# Tuning a minibinder against the repressor SdpR

The target is the bacterial transcriptional repressor SdpR: MDVIGALAEPARRRIAEVLLTGDASVGDLVDALRMSQPAVSKHLRVLRDAGVVTVRAHAQQRIYHLEAGPFRQLDAWLTPYRRLWSRHRDALGEHLLEEEP

The starting binder has 89 residues: SLSPEEIRRIARELLEEAKRIERENPGDPEADAIAEAKALYAAALVAIVKDPELIRMEADLLGIPVEELLETMGLTEEDLEALEREGAQ

Predicted structure:
């Protein structure tokens, strides 16, 4: 599953964040991220190869869409780590309450 | 795709950012949520590269024994020691 690696790069996470609010063209992403078009296109290829985004043609533009499936897979994969974090936060909360001056 | 070296660099950045956010914003729920998101994503990257320094950094951030994190990763302390020997040379 390449979604973890595909989203490791901060720029690709920013692309995903923009696409969460709606589908976008390459030009929209260039404007939103203030990156060059070649850089945006390279990141989009990585995301598409990992299945994180899809592309369709519309009105002579390529429109990118964020796919939910890879994020569901990532969420399931993170479950044991989320449990570790939850137990840590529960234990920290108990200690902070006891130590509050 | 990213090389293992780049993944390690990104994971380190995420762990350092999460720690800084918690230190600078104690008790702030919004900051806590951001730090959690960064820490969880770092955990995914650390599980990919299995870098001993990053494993120990993650355990420290979580405030848990490294053994508990290793169990979640499907690793033993002996595995970690072996990985450390490889990284040393």
């Amino acid at each position: 599953m390449d979604v973890i690696g595909a989203l490791a790069e901060p720029a690709r996470r920013r692309i995903a964040e923009v696409l969460l609010t709606g589908d976008a063209s390459v030009g929209d992403l260039v404007d939103a991220l203030r990156m060059s078009q070649p850089a945006v296109s390279k990141h989009l290829r990585v995301l598409r190869d990992a299945g994180v985004v899809t592309v369709r043609a519309h009105a002579q533009q390529r429109i990118y869409h964020l796919e939910a499936g890879p994020f569901r897979q990532l969420d399931a994969w993170l479950t044991p780590y989320r449990r570790l974090w939850s137990r840590h936060r529960d234990a920290l909360g108990e200690h902070l309450l006891e130590e509050e001056p | 795709s990213l090389s293992p070296e780049e993944i390690r660099r990104i994971a380190r950045e995420l762990l350092e950012e999460a720690k800084r956010i918690e230190r600078e914003n104690p008790g702030d729920p919004e900051a806590d949520a951001i730090a959690e998101a960064k820490a969880l994503y770092a955990a995914a990257l650390v599980a990919i590269v299995k870098d001993p320094e990053l494993i120990r950094m993650e355990a420290d951030l979580l405030g848990i024994p490294v053994e508990e994190l290793l169990e979640t990763m499907g690793l033993t302390e002996e595995d970690l020691e072996a990985l450390e020997r490889e990284g040393a040379q």

The site joins two largely helical parts of the target, one around Ile4 and Ala8, the other bearing Trp77, Tyr81, Trp85 and several arginines. Binder helix 2 spans both. All structures and binding outcomes here are computer predictions, not measurements. Each mutant is built on the current lead, initially the starting binder.

## 1. Leu2 to Met, Ala44 to Met

Binder Leu2, in a loop, touches target Ala8 and Glu9, while Ala44 in helix 2 meets target Ile4 and Trp77. Predicted affinity falls, and no reliable binding pose emerges. Crowding at position 44 is one possible cause.

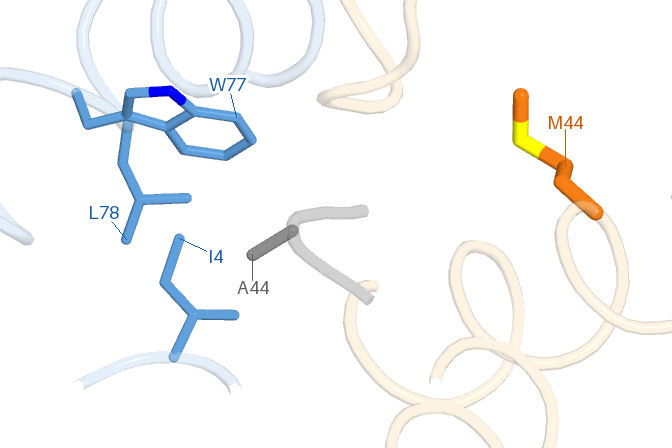
Ala44 to Met overlaid on the lead's pose, with the old side chain gray, the new orange, and target Ile4, Trp77 and Leu78 blue. Throughout, dashed lines are the polar contacts of just the one model drawn; the text goes by what most predictions agree on, which may be fewer bonds.

## 2. Asp32 to Trp, Glu36 to Val

These helix 2 acids rest against target Arg89 and Trp85, respectively. Replacing them is expected to hurt. The binder's placement becomes uncertain, perhaps because two negative charges are lost beside an arginine-rich surface.

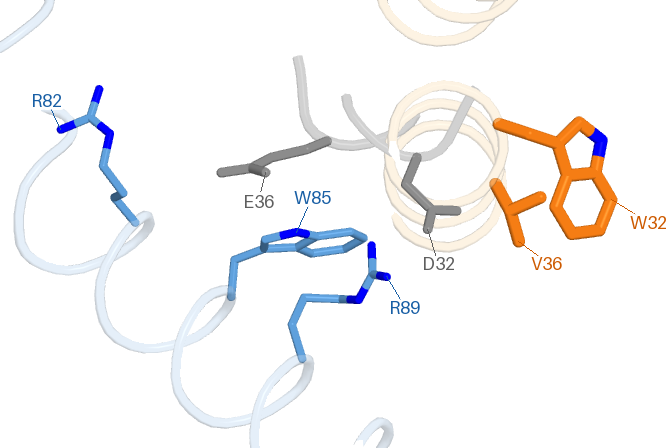
Asp32 to Trp and Glu36 to Val, overlaid near target Arg82, Trp85 and Arg89.

## 3. Ile10 to Arg, Ala44 to Leu

Ile10 in binder helix 1 grazes target Ala8, Glu9 and Pro10; binder Ala44 contacts target Ile4 and Trp77. The mutant scores below the current lead and has no dependable pose. Either added charge or added bulk could be responsible.

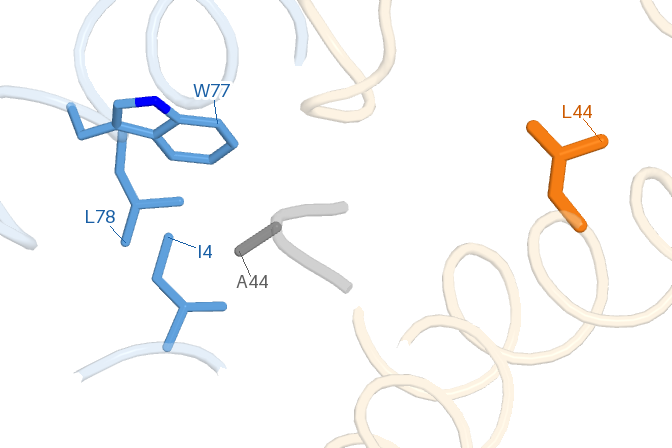
Ala44 to Leu, overlaid near target Ile4, Trp77 and Leu78.

## 4. Tyr41 to Ala, Ala43 to Glu

In helix 2, Tyr41 hydrogen-bonds to the backbone of target Ile4, Leu7 and Ala8, and Ala43 touches target Tyr81. The pair is predicted to impair binding. The complex is poorly defined, plausibly because one mutation leaves a cavity or the other buries a charge.

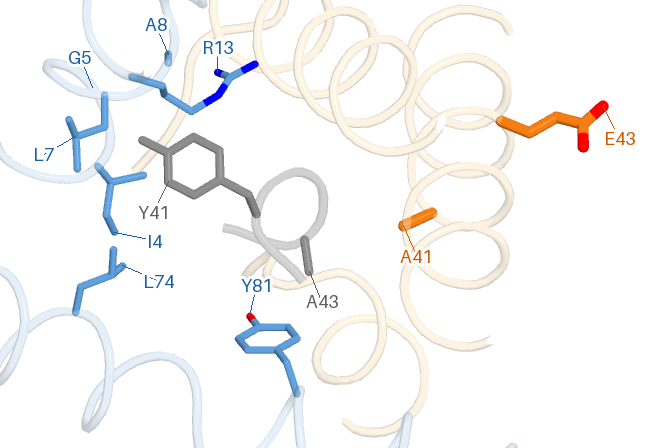
Tyr41 to Ala and Ala43 to Glu, overlaid near target Ile4, Leu7, Ala8 and Tyr81.

## 5. Ala39 to Phe

Ala39 in helix 2 lies against target Trp85. The mutant is expected to be a weaker binder. With no trustworthy pose, contacts cannot explain why the ring fares poorly in this sequence.

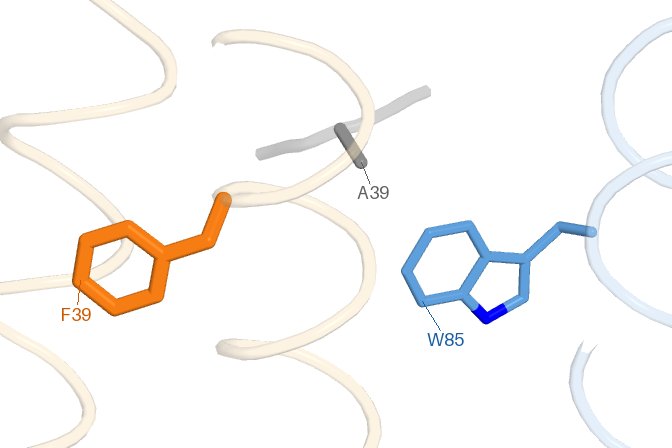
Ala39 to Phe, overlaid beside target Trp85.

## 6. Leu2 to Met, Ile10 to Glu

Binder Leu2 contacts target Ala8 and Glu9, which binder Ile10 only brushes. Predicted affinity rises, and this mutant becomes the current lead. Met2 keeps the same partners, while Glu10 forms a salt bridge with target Arg13. That charge pair is a plausible source of the gain, though neither mutation is tested alone.

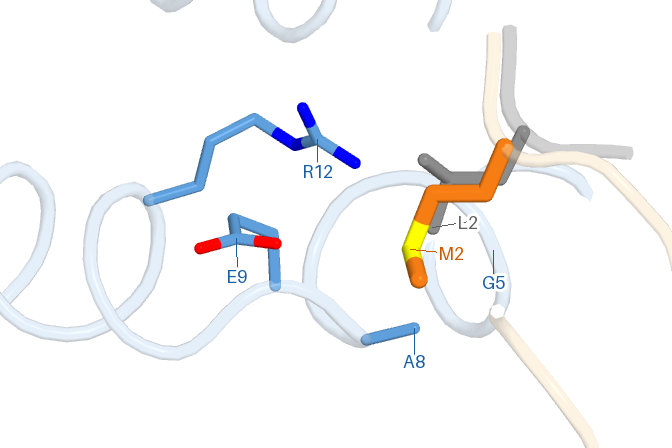
Leu2 to Met beside target Ala8, Glu9 and Arg12.

## 7. Ala44 to Met

The methyl group of binder Ala44 sits against target Ile4 and Trp77. This mutant scores far below the current lead and cannot be placed reliably. Together with mutants 1 and 3, it suggests a space too tight for large side chains.

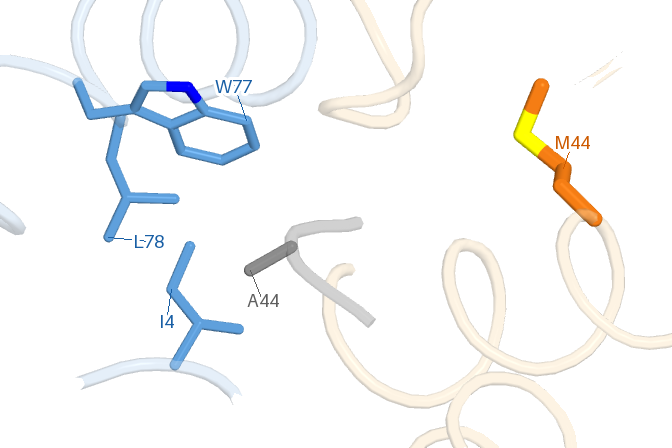
Ala44 to Met, overlaid near target Ile4, Trp77 and Leu78.

## 8. Glu36 to Ala, Glu68 to Gln

Binder Glu36 touches target Trp85 and now pairs with target Arg89; Glu68 in helix 4 pairs with target Arg87. Predicted affinity falls sharply. No convincing pose remains, possibly because neutral side chains can form neither salt bridge.

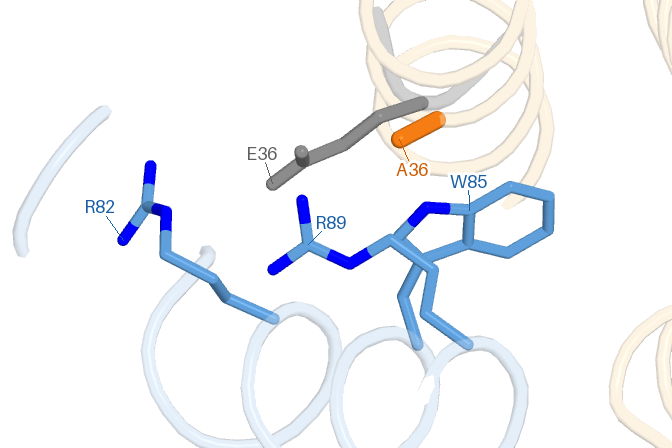
Glu36 to Ala, overlaid near target Arg82, Trp85 and Arg89.

## 9. Tyr41 to Met

Binder Tyr41 presses against target Ile4, Leu7 and Ala8 and hydrogen-bonds to their backbone. The mutant is expected to be a much stronger binder and becomes the current lead. Met41 gives up those hydrogen bonds and lies against target Leu7 and Arg13. Its flexible, nonpolar chain may fit better than a rigid ring, with no hydroxyl to strip of water.

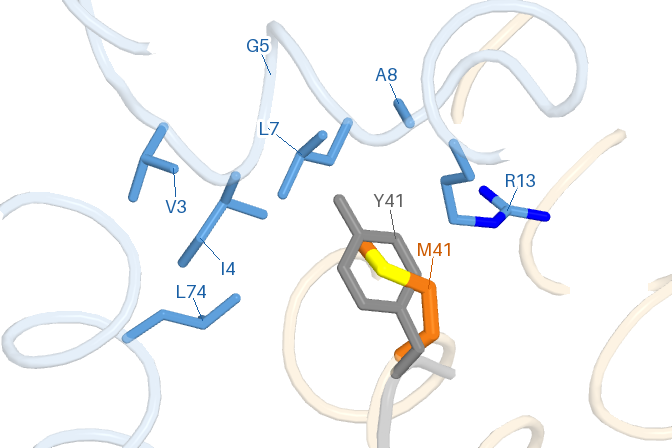
Tyr41 to Met among target Ile4, Leu7, Ala8 and Arg13.

## 10. Met2 to Trp, Asp32 to Leu

Binder Met2 rests on target Ala8 and Glu9, while binder Asp32 skims target Trp85 and Arg89. These mutations are expected to hurt badly. The pose is unresolved, so the indole's bulk and the lost charge both remain candidate causes.

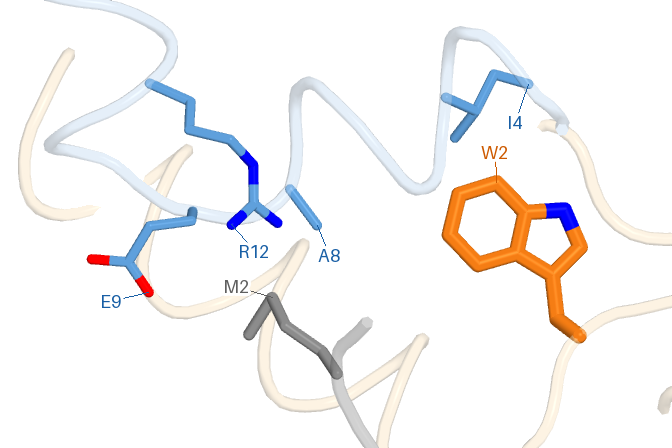
Met2 to Trp, overlaid near target Ala8, Glu9 and Arg12.

## 11. Gly27 to Leu, Glu68 to Leu

Gly27, in a binder loop, just reaches target Leu96. Binder Glu68 touches target Leu84 and bridges to target Arg87. Predicted affinity drops steeply. Leu27 only grazes target Gly93; Leu68 keeps the packing but loses the salt bridge, and binder Thr72 loses target Leu84. The missing charge may matter, as may glycine's backbone freedom.

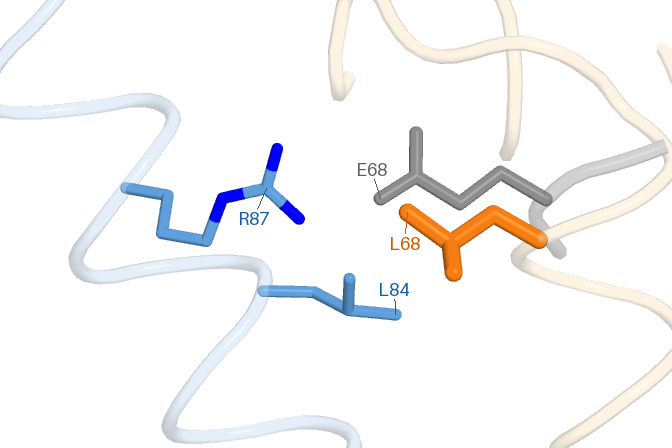
Glu68 to Leu beside target Leu84 and Arg87.

## 12. Ala47 to Leu, Glu68 to Asp

Ala47 in helix 2 meets target Trp77, and binder Glu68 engages target Leu84 and Arg87. The pair is predicted to impair binding severely. Leu47 retains its partner, but Asp68 has no stable contact. Aspartate may be too short to reach the arginine, although crowding by Leu47 could contribute.

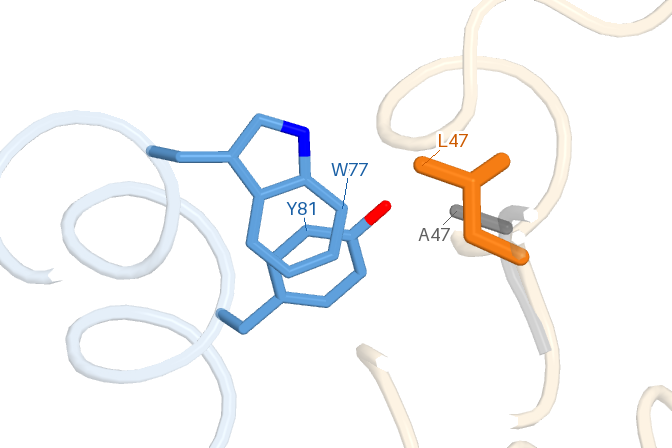
Ala47 to Leu beside target Trp77 and Tyr81.

## 13. Glu36 to Gln

In the current lead, Glu36 leans on target Trp85 without a salt bridge. The mutant scores below that lead. Gln36 keeps this contact, yet binder Glu22 and Leu61 lose hydrogen bonds to target His88. Since size hardly changes, negative charge may help position the binder along this basic helix.

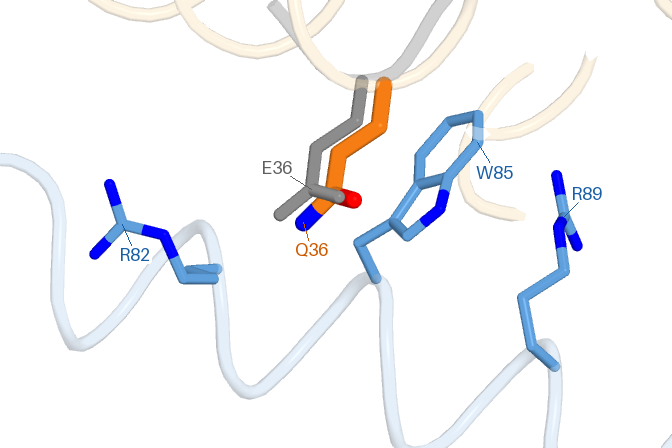
Glu36 to Gln near target Arg82, Trp85 and Arg89.

## 14. Ile48 to Asp

Ile48 in helix 2 makes a hydrophobic contact with target Ile4. A much weaker binder is expected. Asp48 finds no lasting partner, and binder Thr72 loses target Leu84. A short, charged side chain probably cannot cover this nonpolar patch.

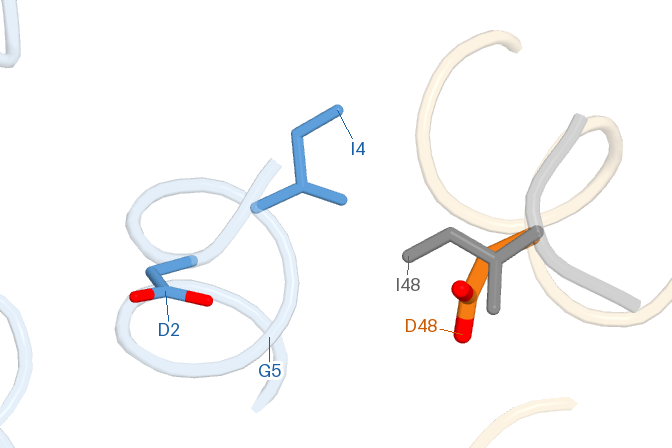
Ile48 to Asp near target Asp2, Ile4 and Gly5.

## 15. Glu10 to Met, Met41 to Phe

Binder Glu10 touches target Pro10 and pairs with target Arg13; binder Met41 contacts target Leu7 and Arg13. The mutant scores far below the current lead. Met10 keeps the proline contact but loses the salt bridge, while Phe41 adds target Ala8 to its partners. The lost charge, the return of a rigid ring, or both may be responsible.

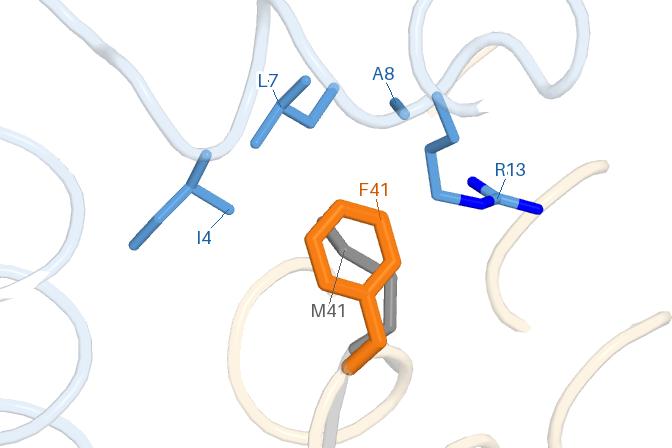
Met41 to Phe among target Ile4, Leu7, Ala8 and Arg13.

## 16. Ala39 to Phe, Ala43 to Val

These helix 2 alanines touch target Trp85 and Tyr81, respectively. Together the mutations are predicted to improve binding, and both are kept. Phe39 stays on target Trp85, and Val43 spans target Trp77 and Tyr81. Binder Asp32 gains a hydrogen bond to target Trp85, while binder Ala44 loses target Trp77 and binder Leu61 loses its bond to target His88.

Fuller packing against the aromatic rings may explain the gain. Because Phe39 alone scores below the lead in mutant 5, its effect may depend on Val43 or the intervening mutations, or Val43 may simply outweigh it.

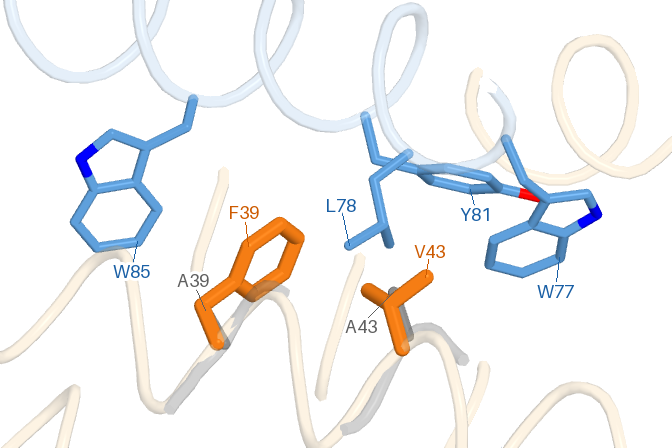
Ala39 to Phe and Ala43 to Val beside target Trp77, Tyr81 and Trp85.

## What the predictions favor

Mutant 16 is the best design and scores far above the start. It carries Met2, Glu10, Phe39, Met41 and Val43.

Its sequence is: SMSPEEIRREARELLEEAKRIERENPGDPEADAIAEAKFLMAVALVAIVKDPELIRMEADLLGIPVEELLETMGLTEEDLEALEREGAQ

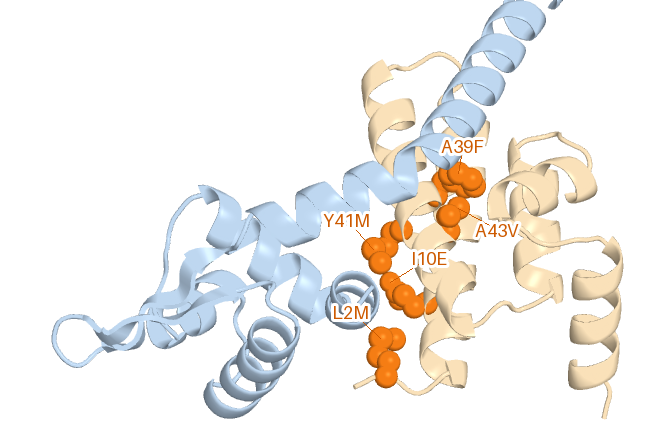
The final complex, with the target pale blue, the binder pale orange and the mutated side chains as orange spheres.

The predictions favor a closely fitted nonpolar face on binder helix 2: flexible Met41 against target Leu7 and Arg13, small Ala44 and hydrophobic Ile48 against target Ile4, and Phe39 together with Val43 along the target's aromatic residues. Binder Leu40, Leu61, Leu62, Leu69 and Met73 extend that surface but are untested.

Around this core, they favor binder acids near target arginines: Glu10 by Arg13, Glu36 by Arg82 or Arg89, and Glu68 by Arg87. Only at position 36 is the charge tested alone.

The clearest changes to avoid in the binder are bulk at position 44, an acid at 48 and a neutral residue at 36. Paired mutations also caution against shortening or neutralizing Glu68, making Asp32 hydrophobic, and placing a charge at position 43.